Minibinder substitutions against a SEC-C motif-containing protein

The target is a SEC-C motif-containing protein from Desulfuromonas thiophila.

Target sequence: MSLKQLLHLTPAGLIEARLQAVTAGRFGLIYDSYHPQSAFRQQFPLRKDYLRFAAAAALRQCRLLDYQLVQQWHRADHAEVLFWLRLQAPPRPVDAWLELAELDRTAHGWRYRCGYRLSWPEPPAPDTVDPERLRLEGLCF

Starting minibinder: SKEEANKFLEKLLNASDEEFIKILEKDPEKVARKMLQGDKKLAAKVFYRVLRVIFFYFISKGSKESQEIGEYLWSTIFEIYGKKSFSVVSN

The two are predicted to dock like this:
């Protein structure tokens, strides 16, 4: 089901689907969107274990308030998407960050490999952020 | 140094869950600081292993004491490594 849904998404489309899935609680889609060799999949090799973890954590679910796709790059089977998001996890204050996502193409479509995240209060304009800054200064997920 | 941090993170990733838990419980702040100092891809692997271990060995065990320990460990890692407030659900 979610594999068919992911098959034809662009790199940016995969990022959007992941963000919407967080809000909708569609954790199977989130799991399936990760590349099999990602750090995430290596530590959660069983889909059922992640789904059990995600279901139990749902009471502290963040709300995605806003997001913007800032910029993206493609080369053959590798893509990068720079995006900004604003998120609320009550009782914590609203927070915002910029992420550089790296994606690789597989036989089943594009998959999320990792992301570099850095606190960023307001969305940046395109061509104003060097993606290497995210790789050097950001936290990797 | 970054080399020392990477050696520590590799040791954690090669450890059994029992050994990993022992190290994490003893000094969770050290674990988080090594994650900040080390290679970012190694740190990401340790982060997800921390989430899995905390959930399956502490939170899901049912005792209030286990859950409180798990929440303490989780909070300590997030305050140092993920303090720019990402959801407890990883993405």
């Amino acid at each position: 089901m979610s594999l068919k849904q992911l098959l034809h998404l662009t790199p940016a489309g995969l990022i959007e689907a992941r963000l919407q899935a967080v809000t909708a609680g569609r954790f199977g889609l989130i799991y399936d969107s990760y590349h099999p060799q990602s750090a995430f999949r290596q530590q959660f090799p069983l889909r059922k274990d992640y789904l059990r973890f995600a279901a139990a954590a749902a009471l502290r679910q963040c709300r995605l308030l806003d997001y913007q796709l800032v910029q993206q790059w493609h080369r053959a089977d590798h893509a990068e998407v720079l995006f900004w998001l604003r998120l609320q996890a009550p009782p914590r204050p609203v927070d915002a960050w910029l992420e550089l996502a790296e994606l690789d193409r597989t036989a089943h479509g594009w998959r999320y490999r990792c992301g570099y995240r850095l606190s960023w209060p307001e969305p940046p304009a395109p061509d104003t952020v060097d993606p290497e800054r995210l790789r050097l200064e950001g936290l990797c997920f | 140094s970054k080399e020392e941090a990477n050696k520590f993170l590799e040791k954690l990733l090669n450890a059994s869950d029992e050994e990993f838990i022992k190290i994490l419980e003893k000094d969770p702040e050290k674990v988080a600081r090594k994650m900040l100092q080390g290679d970012k891809k190694l740190a990401a692997k340790v982060f997800y292993r921390v989430l899995r271990v905390i959930f399956f060995y502490f939170i899901s065990k049912g005792s209030k004491e286990s859950q409180e320990i798990g929440e303490y460990l989780w909070s300590t890692i997030f305050e140092i490594y993920g303090k720019k407030s990402f959801s407890v659900v990883s993405n």

All structures and binding effects described here are computed, and none is measured.

Q: In round 1, what does L13V+Y48E+F55V+F56D do to the starting binder?

A: It ranks far worse, and no reliable complex is predicted. At the start, binder Y48 lies against target A39, F40, Q43 and F141, while binder F55 and F56 together cover target D49, R52, F53 and A56. Replacing these helix 4 rings with acids and a small valine probably removes important packing.

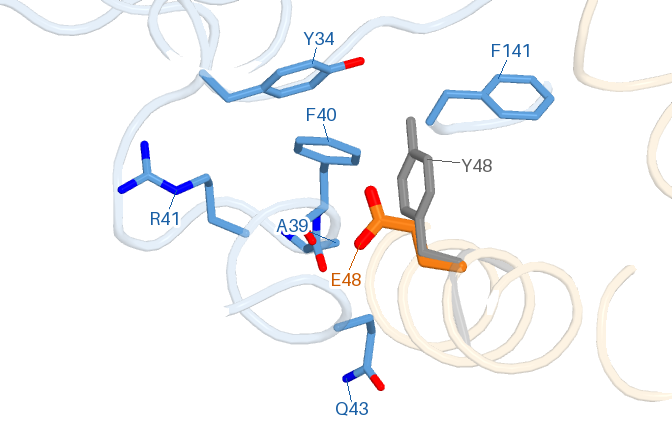
Y48E is laid onto the earlier pose near target F40 and F141, with the old side chain gray, the new orange and the target blue. Here and below, any dashes link polar atoms that lie close in one sampled model; the discussion ignores those that don't recur across predictions.

Q: How does W74Y+Y81L+F86D+V88W fare in round 2?

A: It is expected to hurt, so the starting binder remains the working design. Binder position 81 loses its packing with target F141 and its hydrogen bond to the target C140 backbone. Binder position 86 leaves target W97, a ring that aspartate presumably suits poorly.

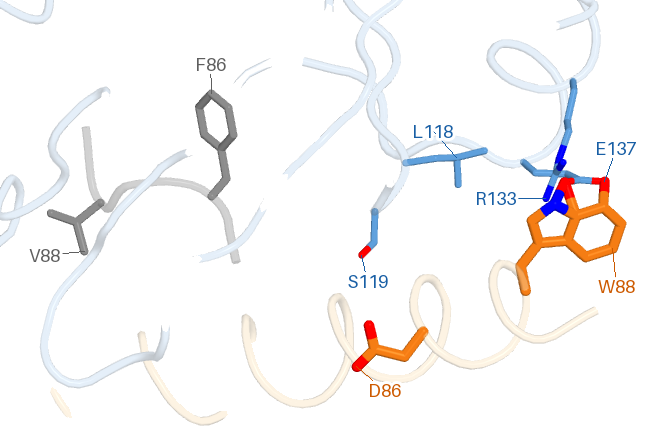
F86D+V88W appears near target L118 and S119, with the old binder laid onto the new pose.

Q: What follows from R49K+S60D+S90F+N91T in round 3?

A: The set is predicted to boost binding and enters the working design. In the binder's loops, D60 forms a salt bridge with target R52, and F90 meets target F53. Binder position 91 trades a hydrogen bond with target Y34 for a backbone bond with target R18. The charge pair and ring packing may both contribute, but neither is tested alone.

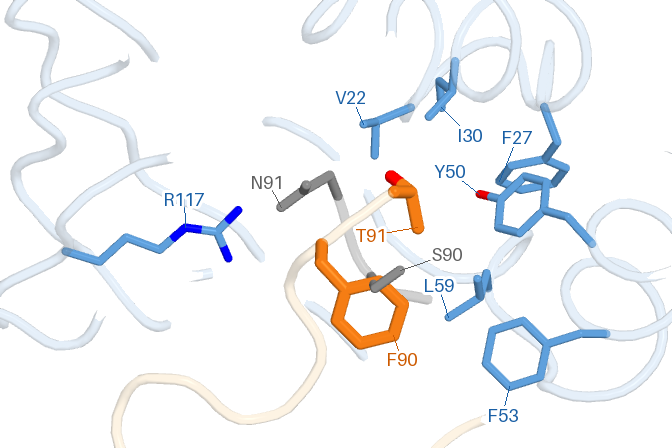
S90F+N91T is shown with target F27, Y50 and F53.

Q: Round 4 tries Y48K+E79L+S87T+V88N. What happens?

A: The variant is computed to be very unfavorable and is dropped. It has no dependable placement on the target. Lysine probably fits badly in the largely nonpolar site of binder Y48, and asparagine may disturb binder V88's contact with target C62.

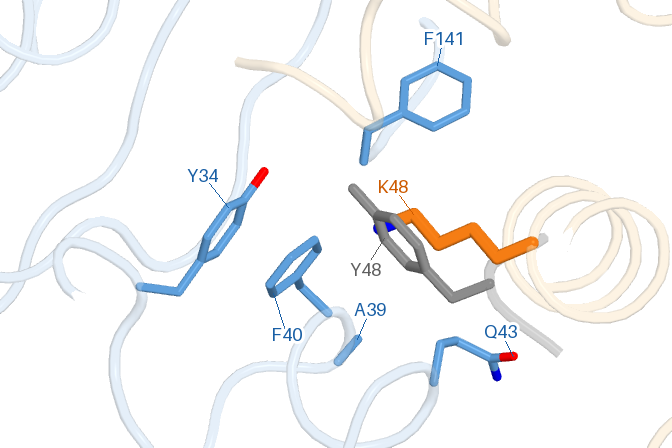
Y48K is drawn among target A39, F40, Q43 and F141.

Q: Where does F55L+E79D+G82L+V89F rank in round 5?

A: It ranks better and becomes the working design. Binder L55 keeps target F53 and picks up F44, while binder L82, on helix 5, reaches target F141 where glycine offers no side chain. Binder position 89 moves from target L87 and W97 to F27 and I30. Together, these hydrophobic contacts may outweigh the loss of binder Y81's hydrogen bond to target C140.

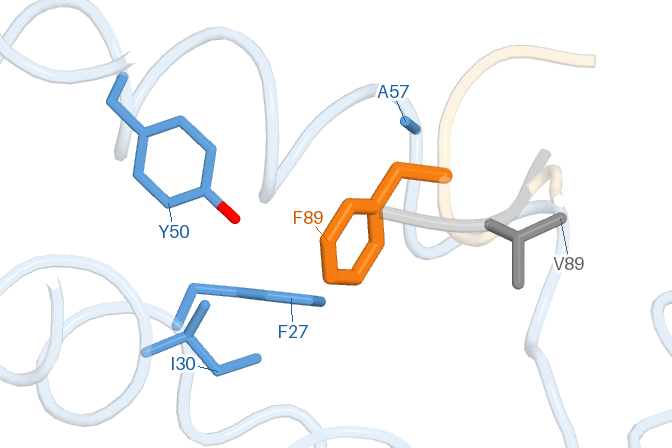
V89F appears beside target F27 and I30, with the old binder laid onto the new pose.

Q: What is the effect of A44D+Y48I+Y81M+F86H in round 6?

A: It is predicted to destabilize the complex greatly and is discarded. In the working design, binder F86 nestles among target W97, R117, L118, S119, L139 and F141, whereas histidine only grazes S119 in a shifted pose. Binder I48 also lacks the tyrosine's contacts with target F40 and F141.

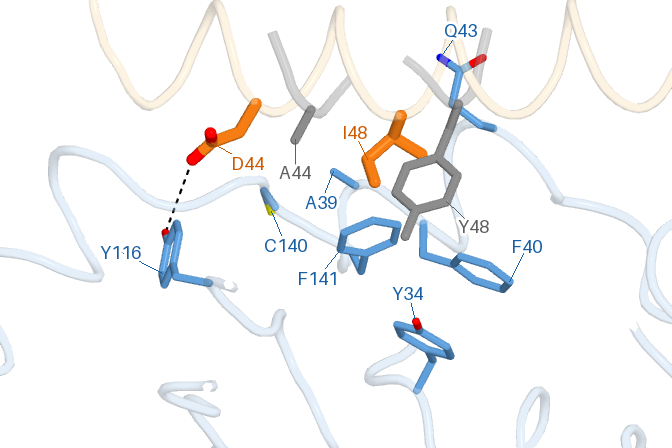
A44D+Y48I is shown with target F40, C140 and F141.

Q: How does round 7's K45T+Y48A+D60N+F78D compare with the working design?

A: It ranks far worse and is set aside. No trustworthy pose emerges. Alanine removes the binder Y48 ring, and asparagine removes the charge that pairs with target R52, so either loss could matter.

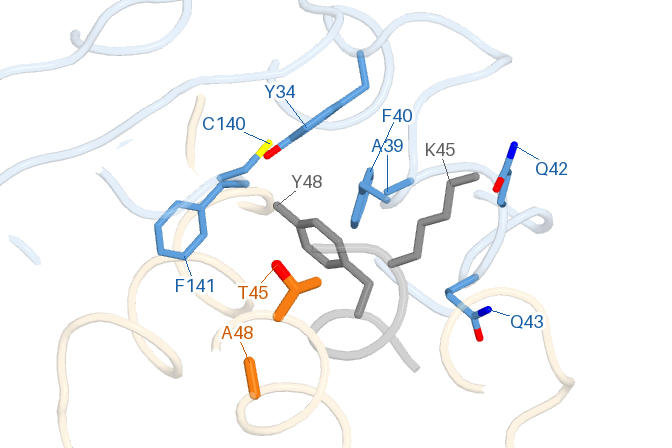
K45T+Y48A is laid onto the earlier pose near target A39, Q42 and Q43.

Q: What comes of K40Y+A44W+K45T+T91W in round 8?

A: It is expected to hurt badly and is not kept. The bound arrangement is uncertain. Binder A44 sits against target C140 and F141, where tryptophan may not fit. Tyrosine is also unlikely to reproduce binder K40's hydrogen bonds to the backbone of target L136 and G138.

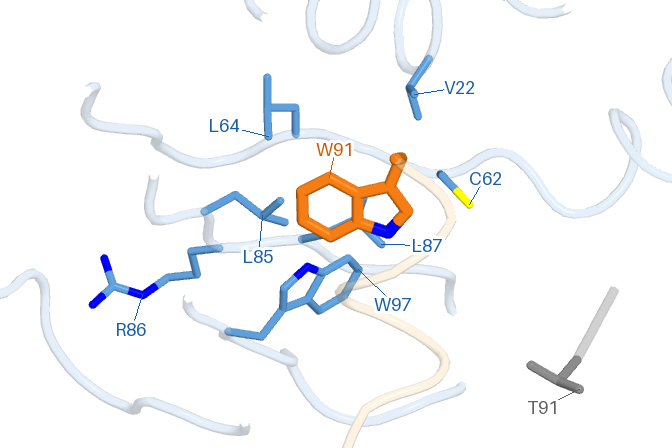
T91W is laid onto the earlier pose near target C62, L87 and W97.

Q: Round 9 brings K40Y+K41M+K45R+D60Q. How does it do?

A: It is predicted to diminish binding sharply, so the working design stands. No convincing complex forms in the model. Besides replacing binder K40, the set removes the charges behind the salt bridges from binder K41 to target E102 and from binder D60 to target R52.

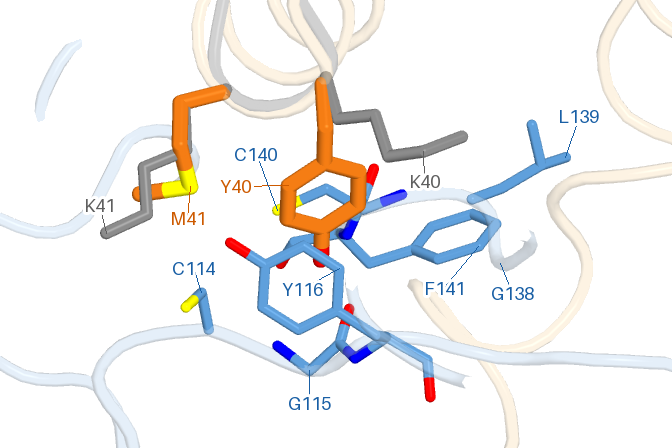
K40Y+K41M is laid onto the earlier pose beside target Y116 and G138.

Q: What does Y48H+L51A+L55E+F86I do in round 10?

A: It is computed to be highly unfavorable and is dropped. The binder shifts, its H48 misses target F141, and its I86 meets only target D95 and S119. Binder E55 puts a charge against nonpolar target F53, A56 and A57, probably a poor match.

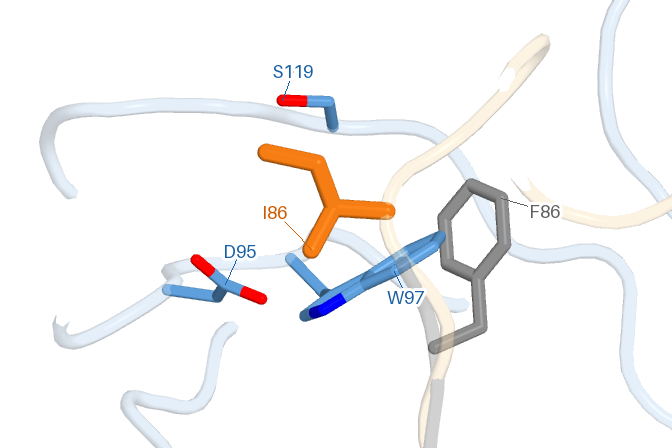
F86I appears with target D95, W97 and S119, with the old binder laid onto the new pose.

Q: How does Y48F+K49R+F86A+V88S turn out in round 11?

A: This variant ranks far worse and is rejected. Binder F48 preserves the ring packing but has no hydroxyl to bond with the target F141 backbone. Binder A86 leaves the phenylalanine's site, and binder S88 only brushes target W97, so the missing hydroxyl cannot be singled out.

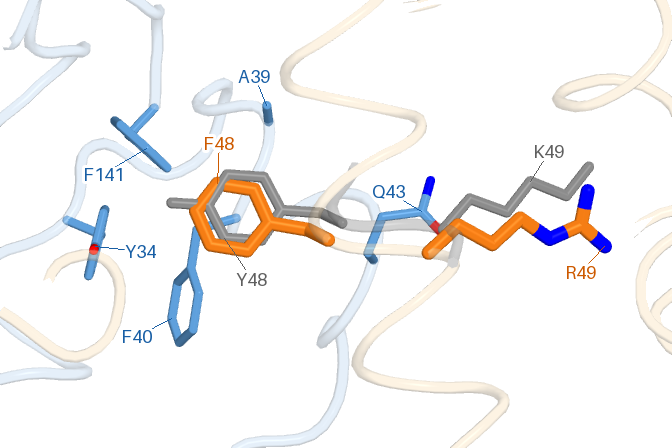
Y48F+K49R is drawn with target F40, Q43 and F141.

Q: What is predicted for K40M+K41M+F47Y+R52G in round 12?

A: Binding is predicted to diminish greatly, and the working design stays. The pose is unresolved. Methionines cannot supply the polar bonds of binder K40 and K41, and glycine removes the binder R52 side chain that hydrogen bonds to target Q43. Glycine may also weaken helix 4.

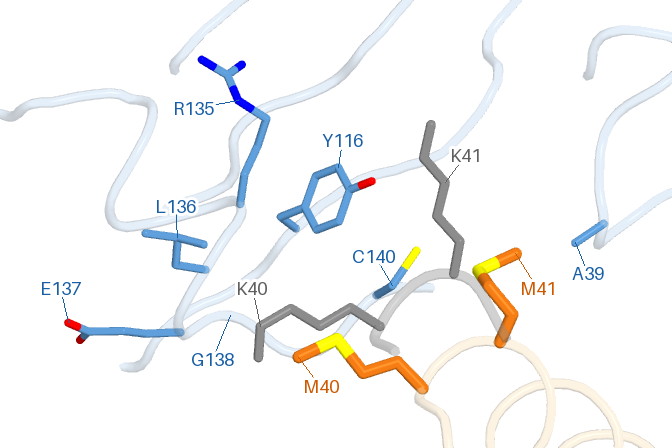
K40M+K41M is shown near target Y116, L136 and G138.

Q: Round 13 tests K49R+L51F+R52L+L55I. What results?

A: The set is computed to be strongly unfavorable and is discarded. The binder cannot be placed reliably. Its L52 side chain cannot hydrogen bond to target Q43, and reshaping binder positions 51 and 55 may spoil the fit against target F44 and F53.

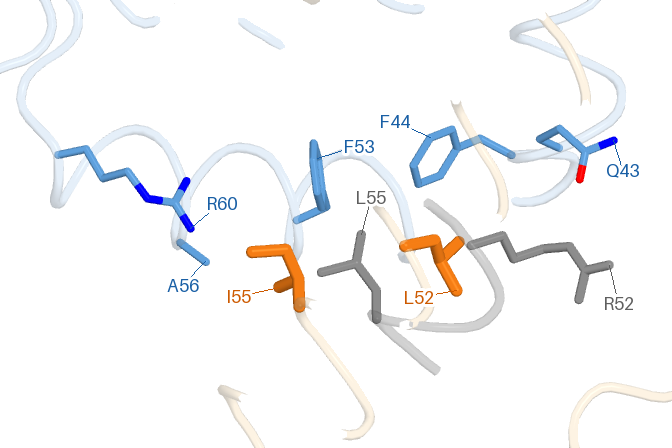
R52L+L55I appears with target Q43, F44 and F53.

Q: Where does F47L+Y48V+R52V+T91M rank in round 14?

A: It ranks far worse and is not adopted. No credible pose is found. The binder gives up the F47 and Y48 rings that meet target F141, along with the arginine that bonds to target Q43. Valines are also less suited to a helix.

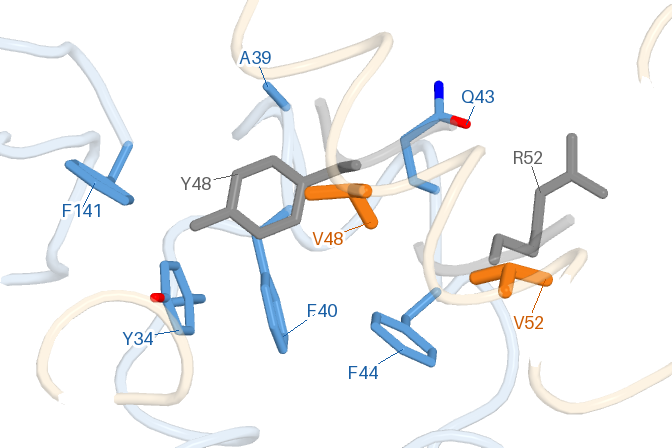
Y48V+R52V is drawn near target Q43, F44 and F141.

Q: What does round 15's K40S+K41H+D60Y+F86Y do?

A: It is expected to hurt and is left behind. As the pose shifts, binder S40 lacks the lysine's hydrogen bonds, binder H41 and Y60 make no salt bridges, and binder Y86 rests only against target D95. New bonds from binder H41 to target Y116 and binder D79 to target R92 apparently do not compensate.

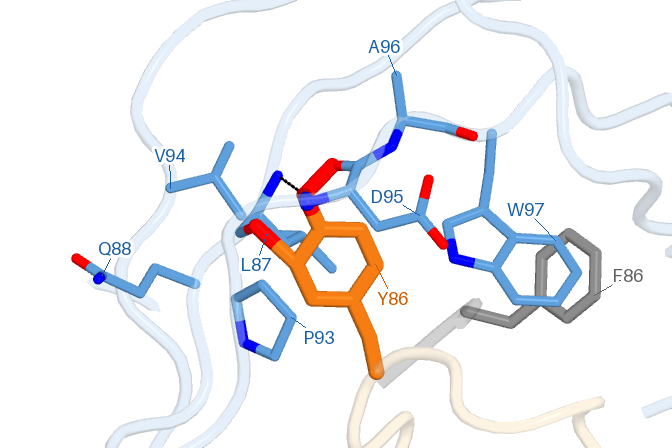
F86Y appears near target D95 and W97, with the old binder laid onto the new pose.

Q: How does L36I+R52M+D60E+S85R fare in round 16?

A: It is predicted to destabilize the complex and is dropped. Binder E60 keeps the salt bridge to target R52, and binder R85 gains one to target D95. However, binder M52 retains target F44 without bonding to Q43, and binder K41 parts from target E102. These losses may outweigh the gain.

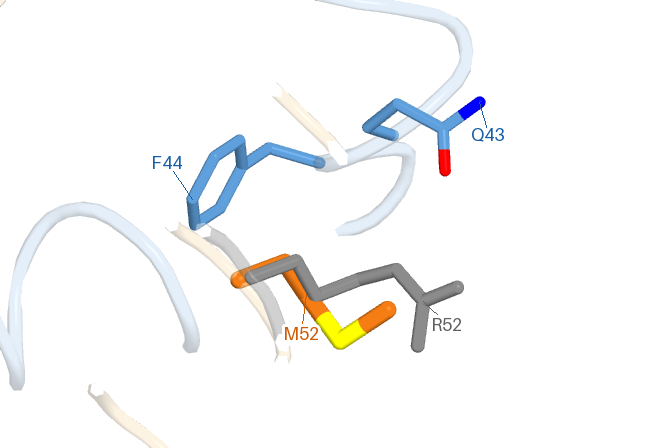
R52M is shown beside target Q43 and F44.

Q: What happens with F47I+L51N+R52V+D60S in round 17?

A: It ranks far worse, leaving the working design unchanged. With no dependable pose, the cause is uncertain, but the set threatens both the packing on target F141 and F44 and the polar bonds to target Q43 and R52.

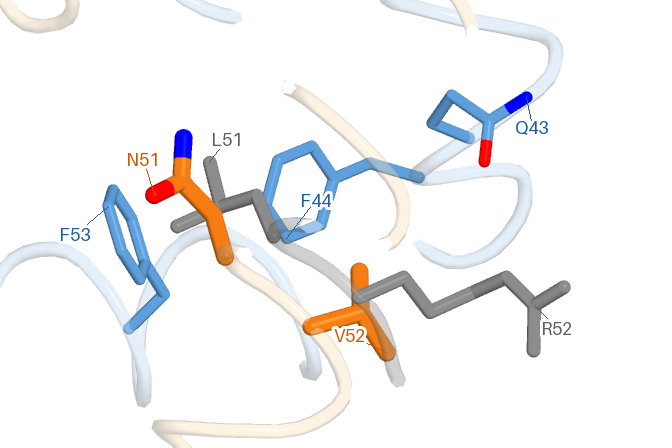
L51N+R52V is drawn with target Q43, F44 and F53.

The best design overall comes from round 5. It carries R49K+F55L+S60D+E79D+G82L+V89F+S90F+N91T and ranks better than the start.

Final minibinder: SKEEANKFLEKLLNASDEEFIKILEKDPEKVARKMLQGDKKLAAKVFYKVLRVILFYFIDKGSKESQEIGEYLWSTIFDIYLKKSFSVFFT

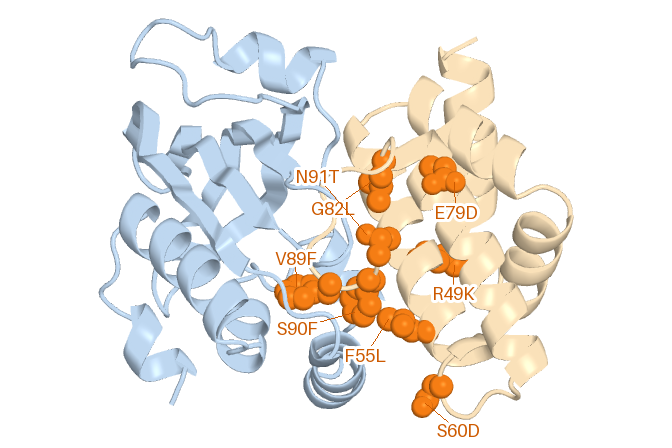
The final complex shows the target in pale blue and the binder in pale orange, with side chains that differ from the start as orange spheres.

Against this target, the predictions favor nonpolar packing bordered by polar bonds, although every substitution comes in a group and individual roles are inferred. On binder helix 4, they favor a small A44 and aromatic F47 and Y48 around target F141, with leucines at binder positions 51 and 55 against target F44. Farther along, they favor hydrophobic binder L82 on target F141, binder F86 beside target W97, and binder F89 on target F27 and I30.

The favored polar partners are binder K40 for the backbone of target L136 and G138, binder K41 for target E102, binder R52 for target Q43, and an acid at binder position 60 for target R52. Charges at binder positions 48 and 55 appear best avoided, and every set that replaces binder K40, Y48, R52 or F86 ranks worse.